Scientist: Which surface of the target, a DUF3168 domain-containing protein from Holdemanella, does this 75-residue minibinder cover?
Target: MISESIYELLGQALDKKYDTYYLDQAPDDADCPYIQMYSIYDSPSQFKDCESGSFNLDVHVWHYRLDKRKEVANIMDDILRIAKQLKIEGHSVMCLCDGRRILVDNSTSTTYLHGVITLNFKYI
Starting binder: DPNEIEILVNAYLDSDGLYEYKILTEDDDLYKAKAKKADDEALAKVLSKFFSDVEVKAIDEYENSIQVDAVGKPN

The two are predicted to dock like this:
């Protein structure tokens, strides 16, 4: 599937520059910042004439230093830039940012910054 | 620019010797067209049917096809 190929290529590209983990695989003592690749939320378009489609992907950024909000934002900008540069043989691909937010996570004794960027991919 | 949208183009040479253009926008609009060529002039002419102020950002050329990233304003 094209969506899985894009997911894998994005993860590989991000891993070249950042500590990148999949789903719950980040260790409890992971150095920050790190990127967490999340599940694909796939709602493939049913364009009648081809393998065109669309899907969403959430990418998470974690940092445990509250004074690093700008760094988290810059990483999310970089994720989008890298995602927009992905090439898949036989398909044109577009990536849009459907949303991004940075939250403060106070659920433990350590306060974290938690960035979430939602990427929308379209392909023809 | 609030009216400018991202555009994907795929044009491939079909068995009849014509290029079939598929055009997808960030708003999920899909357009189709056919033309005899897939050079820069033909691409611009095809895109002008649906958009204005088109700026081509990238072209990847293959033996029998092109893949294009562009921006433009819907007509």
């Amino acid at each position: 599937m094209i969506s899985e190929s894009i997911y894998e290529l994005l993860g590989q590209a991000l891993d070249k520059k950042y500590d990148t983990y999949y789903l719950d695989q980040a260790p409890d003592d992971a150095d920050c910042p790190y990127i967490q690749m999340y599940s694909i939320y796939d709602s493939p378009s049913q364009f009648k004439d081809c393998e065109s489609g669309s899907f969403n992907l959430d990418v998470h950024v974690w940092h445990y230093r509250l004074d690093k909000r700008k760094e988290v934002a810059n990483i999310m900008d970089d994720i989008l830039r890298i995602a927009k540069q992905l090439k898949i043989e036989g398909h044109s691909v577009m990536c849009l940012c459907d949303g991004r937010r940075i939250l403060v996570d106070n659920s433990t004794s350590t306060t974290y910054l938690h960035g979430v960027i939602t990427l929308n991919f379209k392909y023809i | 620019d609030p009216n400018e949208i991202e555009i994907l183009v795929n044009a491939y040479l079909d068995s009849d010797g014509l290029y079939e253009y598929k055009i997808l926008t960030e708003d999920d609009d899909l357009y189709k067209a056919k033309a005899k060529k897939a050079d820069d002039e033909a691409l611009a002419k095809v895109l002008s049917k649906f958009f204005s102020d088109v700026e081509v950002k990238a072209i990847d050329e293959y033996e029998n096809s092109i893949q294009v990233d562009a921006v433009g304003k819907p007509n």

Colleague: Mostly strands and loops: the target's K87 to L96, K122 to I124, and a patch around F47 and D49. Every structure and binding change here is computed, with none confirmed by measurement.

Scientist: Does the binder edit N3→G make a better binder?

Colleague: No, they're predicted to be on par. Neither residue in this loop position keeps hold of the target.

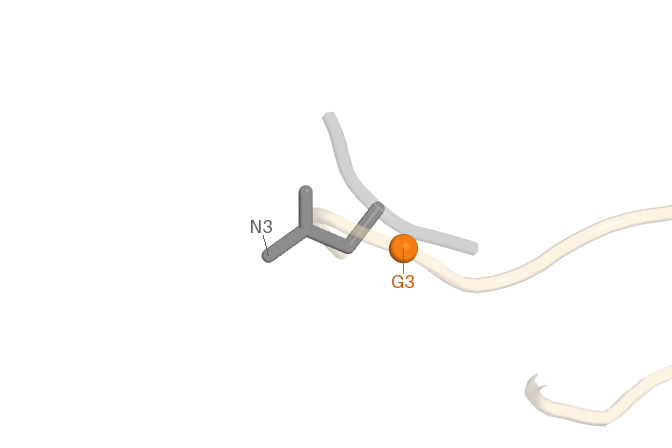
N3→G, with no target residue near enough to draw; close-ups show old side chains gray, new ones orange and target residues blue. Dashes in these pictures mark polar contacts in a single prediction; the text goes by what most predictions agree on, which may be fewer bonds.

Scientist: What would you expect E26→M with L30→F to do to binding?

Colleague: Probably nothing. The binder's loop residue E26 rests against the target's M94 and L96, while L30 grazes the target's D49. Neither replacement can be placed reliably.

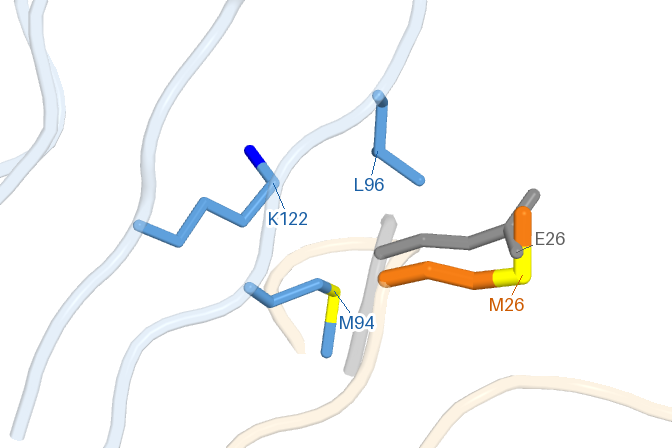
E26→M beside the target's M94, L96 and K122.

Scientist: Does K22→Y weaken or strengthen binding?

Colleague: Neither; it's predicted to hold steady. K22, on the binder's second strand, forms a salt bridge with the target's D49. Tyrosine lacks that charge, and its placement is uncertain, so any compensation is unknown.

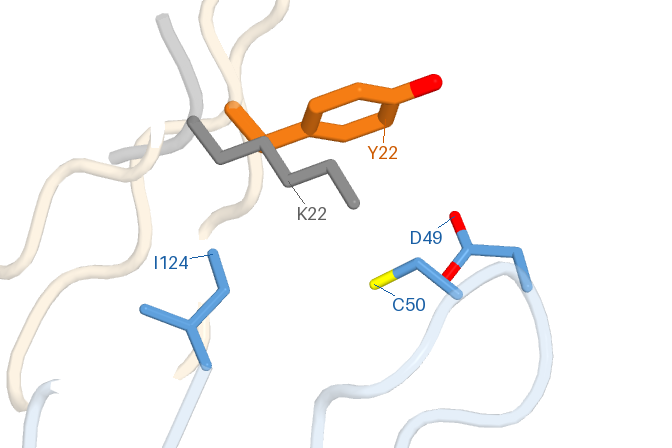
K22→Y near the target's D49, C50 and I124.

Scientist: Is the E26→Y variant a better binder?

Colleague: No, it's predicted to be poorer. A rigid ring may fit badly where glutamate lies against the target's M94 and L96, though its position is unresolved.

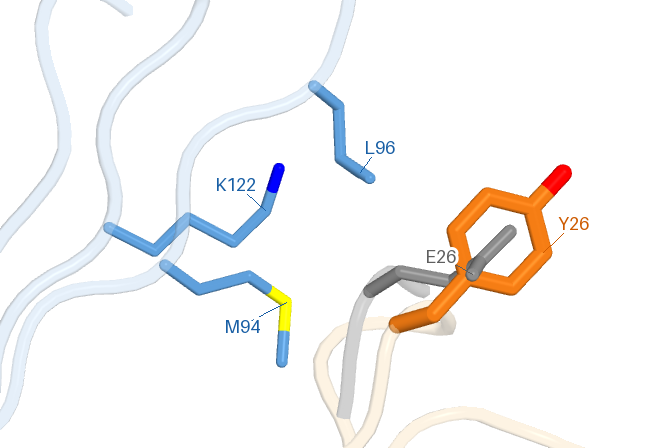
E26→Y with the target's M94, L96 and K122.

Scientist: What should D60→E do?

Colleague: Probably nothing to binding. D60, on the binder's fourth strand, pairs with the target's K87. Glutamate keeps the charge, but whether the bridge survives is unclear.

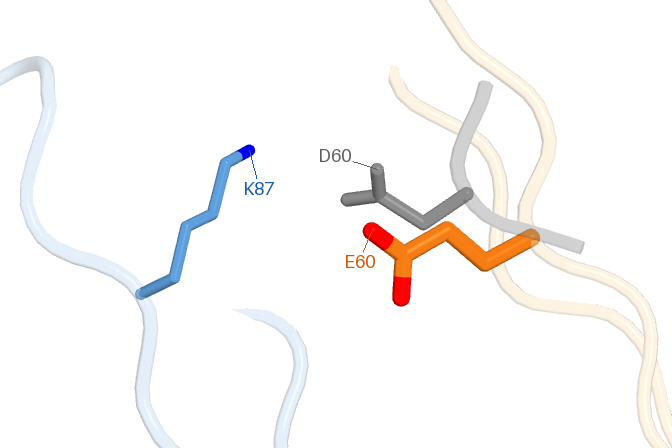
D60→E and the target's K87.

Scientist: Does E26→F weaken or strengthen binding?

Colleague: It weakens it, by prediction. The geometry is again uncertain, but both aromatics fare worse while flexible methionine was tolerated alongside L30→F. That suggests rings don't suit this spot by the target's M94 and L96.

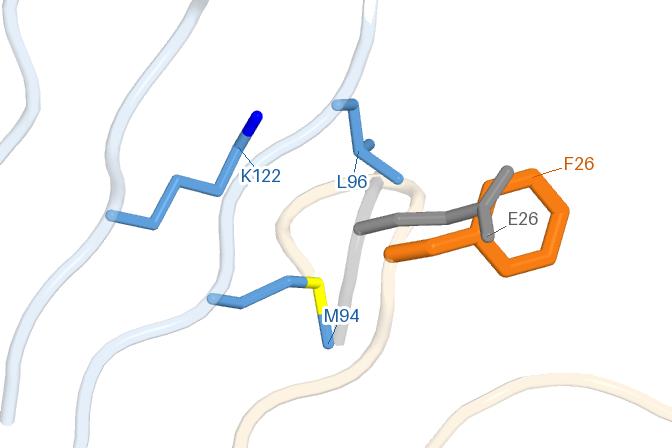
E26→F near the target's M94, L96 and K122.

Scientist: Does D69→L beat the running best?

Colleague: No, they're modelled as on par. This fifth-strand position loses its salt bridge to the target's K87 and finds no lasting replacement, so that bridge seems dispensable.

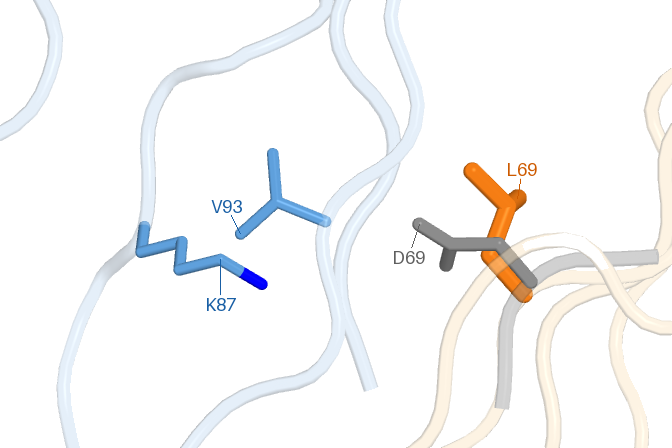
D69→L with the target's K87 and V93.

Scientist: What do you expect from Q67→T?

Colleague: Probably stronger binding, so it becomes the running best. On the fifth strand, glutamine only brushes the target's G90, H91 and S92, whereas threonine settles against H91 and S92. Short and branched, it favors strands and may seat the binder more closely. The binder's L8 also gains the target's K122 and Y123.

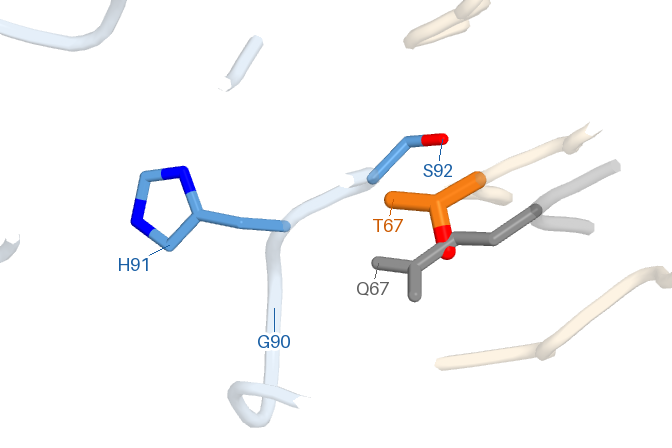
Q67→T beside the target's G90, H91 and S92.

Scientist: Does V68→P weaken or strengthen binding?

Colleague: It's predicted to weaken it. The binder's V68 makes a backbone hydrogen bond to the target's S92, which proline scarcely reaches. Proline lacks an amide hydrogen and distorts strands, plausibly explaining the loss.

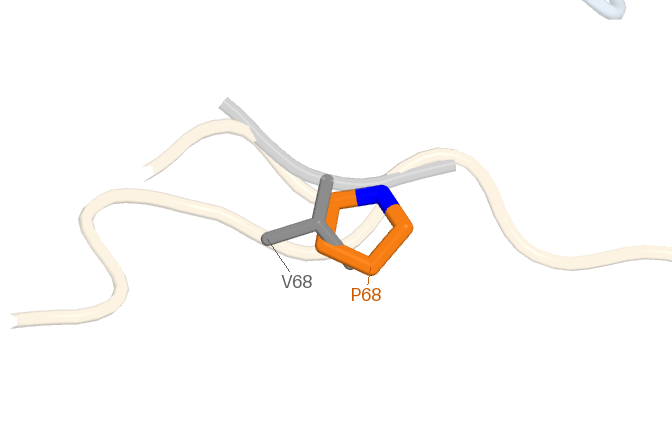
V68→P, with no target residue close enough to show.

Scientist: Is the S65→Y variant a better binder?

Colleague: Yes, it's predicted to be, and it carries forward. Serine on this fifth strand has no stable partner. Tyrosine lies against the target's G90 and hydrogen-bonds to its backbone, which glycine leaves accessible. That apparently outweighs the binder's K22 and L24 slipping off the target's I124.

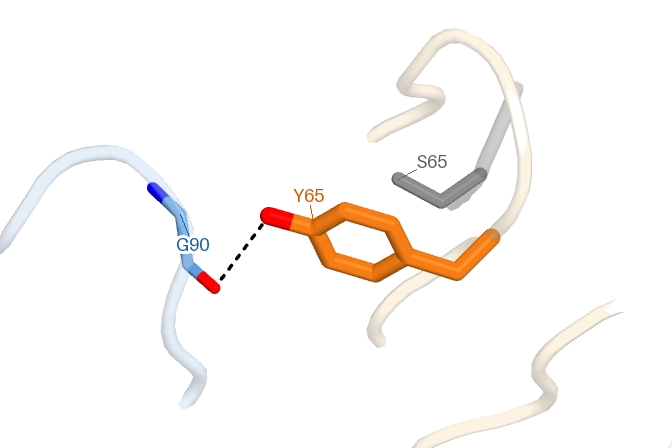
S65→Y and the target's G90.

Scientist: What would A11→I do to binding?

Colleague: Probably weaken it greatly. Neither residue engages the target, so the contacts don't explain it. The extra bulk on the first strand might disturb the binder's own fold.

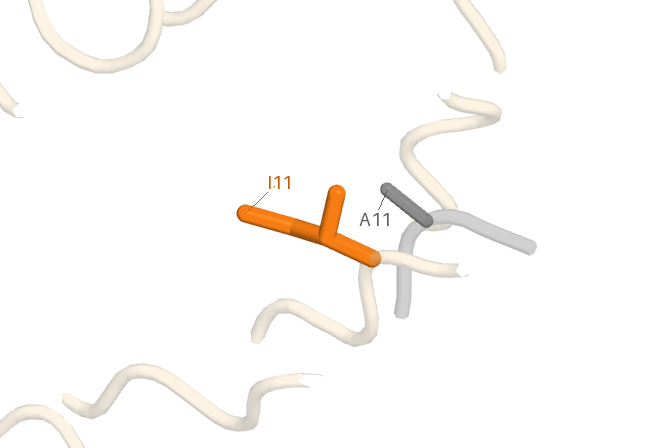
A11→I, with no target residue within drawing range.

Scientist: Do N10→H and D69→L together weaken or strengthen binding?

Colleague: They're predicted to strengthen it, and both join the running best. On the first strand, H10 keeps asparagine's contact with the target's I124, adds H91 and S92, and hydrogen-bonds to S92. L69 trades the hydrogen bond aspartate now makes to S92 for hydrophobic contact with the target's M94. D69→L was neutral alone, but in an earlier design, so the credit stays with the pair.

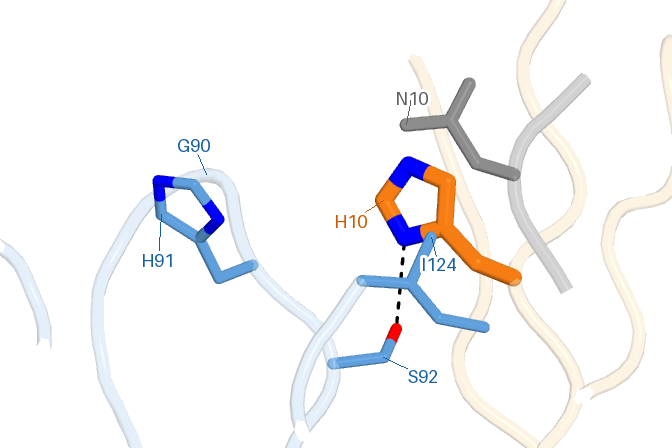
N10→H among the target's G90, H91, S92 and I124.

Scientist: Does L24→Y make a better binder?

Colleague: No, the prediction puts them level. This second-strand position swaps the target's I124 for Q46 and K122, while the binder's Y65 loses a hydrogen bond to the target's H91 backbone. Gains and losses may cancel.

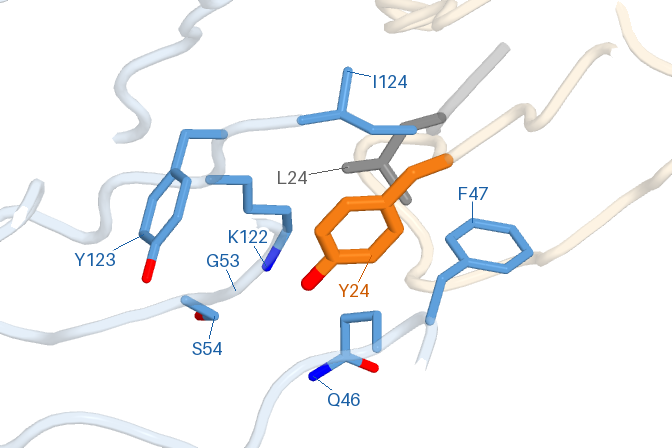
L24→Y with the target's Q46, F47, K122 and I124 among the surrounding residues.

Scientist: What would you expect from D60→N with Y65→F?

Colleague: Probably weaker binding. N60 loses the salt bridge to the target's K87. F65 still covers the target's G90 but, lacking a hydroxyl, drops the hydrogen bonds to the G90 and H91 backbone. The binder's H10 also leaves the target's S92. Either edit could be responsible.

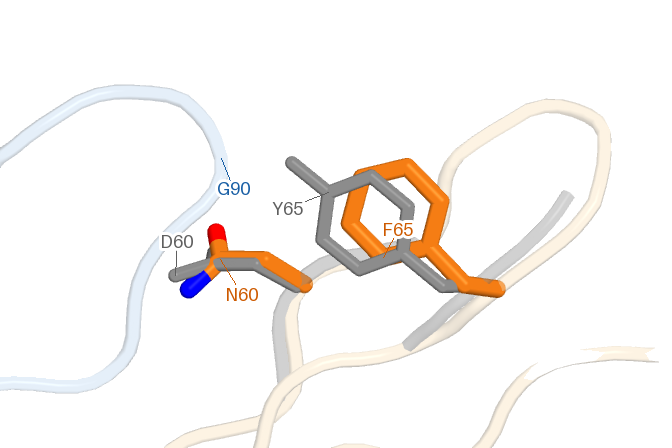
Y65→F and D60→N, with the target's G90 and the old binder overlaid on the new pose.

Scientist: Does E6→M weaken or strengthen binding?

Colleague: It weakens it in the prediction. Methionine on the first strand keeps the target's L96 and adds M94, but the binder's H10 loses the target's S92, and K22 loses I124. The extra hydrophobic contact may shift the binder at their expense.

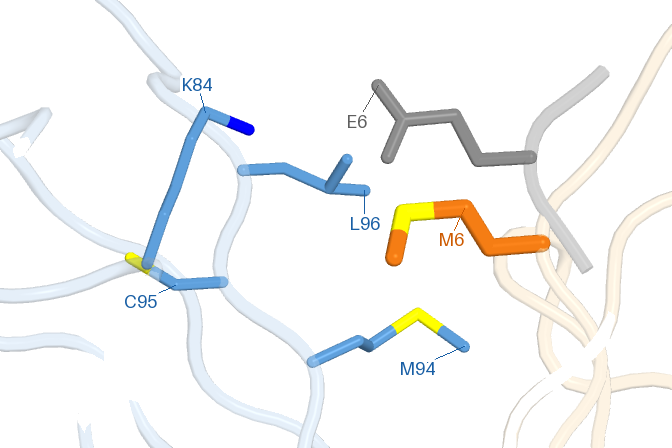
E6→M near the target's K84, M94, C95 and L96.

Scientist: Is the L13→K variant a better binder?

Colleague: Yes, it's predicted to be, and it's kept. Neither first-strand residue holds the target, and the only gain is the binder's L8 reaching the target's Y123. The contacts leave the cause unclear.

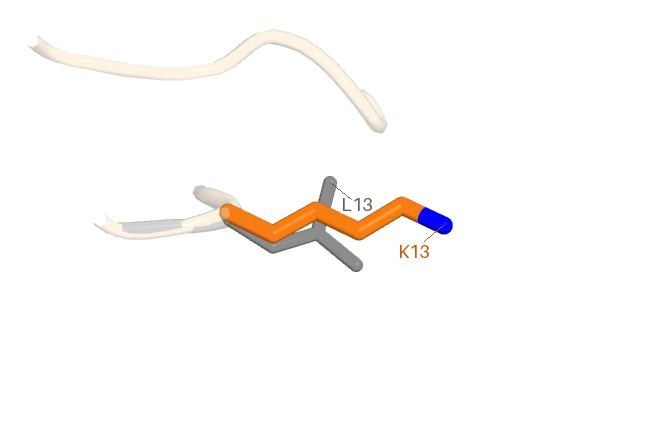
L13→K, with no target residue close enough to appear.

Scientist: Which design is best overall?

Colleague: The one carrying Q67→T, S65→Y, N10→H, D69→L and L13→K. It's predicted to bind far better than the start, with a confidently modelled interface.
Final binder: DPNEIEILVHAYKDSDGLYEYKILTEDDDLYKAKAKKADDEALAKVLSKFFSDVEVKAIDEYENYITVLAVGKPN

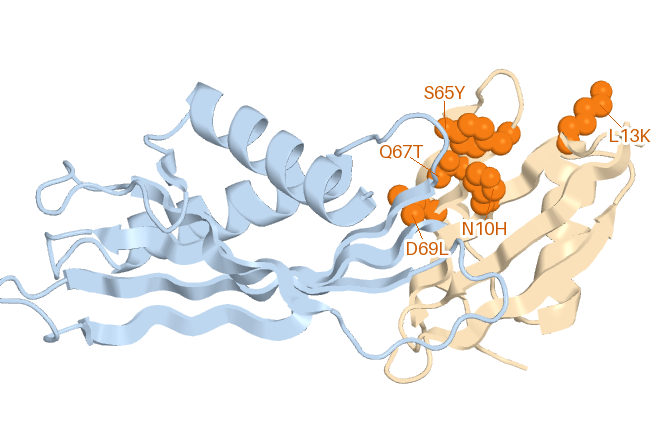
The final complex, target pale blue and binder pale orange, with side chains that differ from the start as orange spheres.

Scientist: So what does this target want from a binder?

Colleague: The predictions favor a hydrophobic center: the binder's L8 against the target's S92 to M94, Y123 and I124, with L24 and L30 on F47 and L69 on M94. Along the target's G90 to S92, they favor side chains that both fit snugly and hydrogen-bond: tyrosine at binder position 65, threonine at 67 and histidine at 10. Around the rim, the binder's K22 pairs with the target's D49 and E51, D28 with K122 and D60 with K87, though K22 looks replaceable and D28 is untested. Away from the contacts, lysine is favored over leucine at 13.

They disfavor aromatics at binder position 26, proline at 68, isoleucine at 11, methionine at 6, and removing the charge at 60 together with the hydroxyl at 65.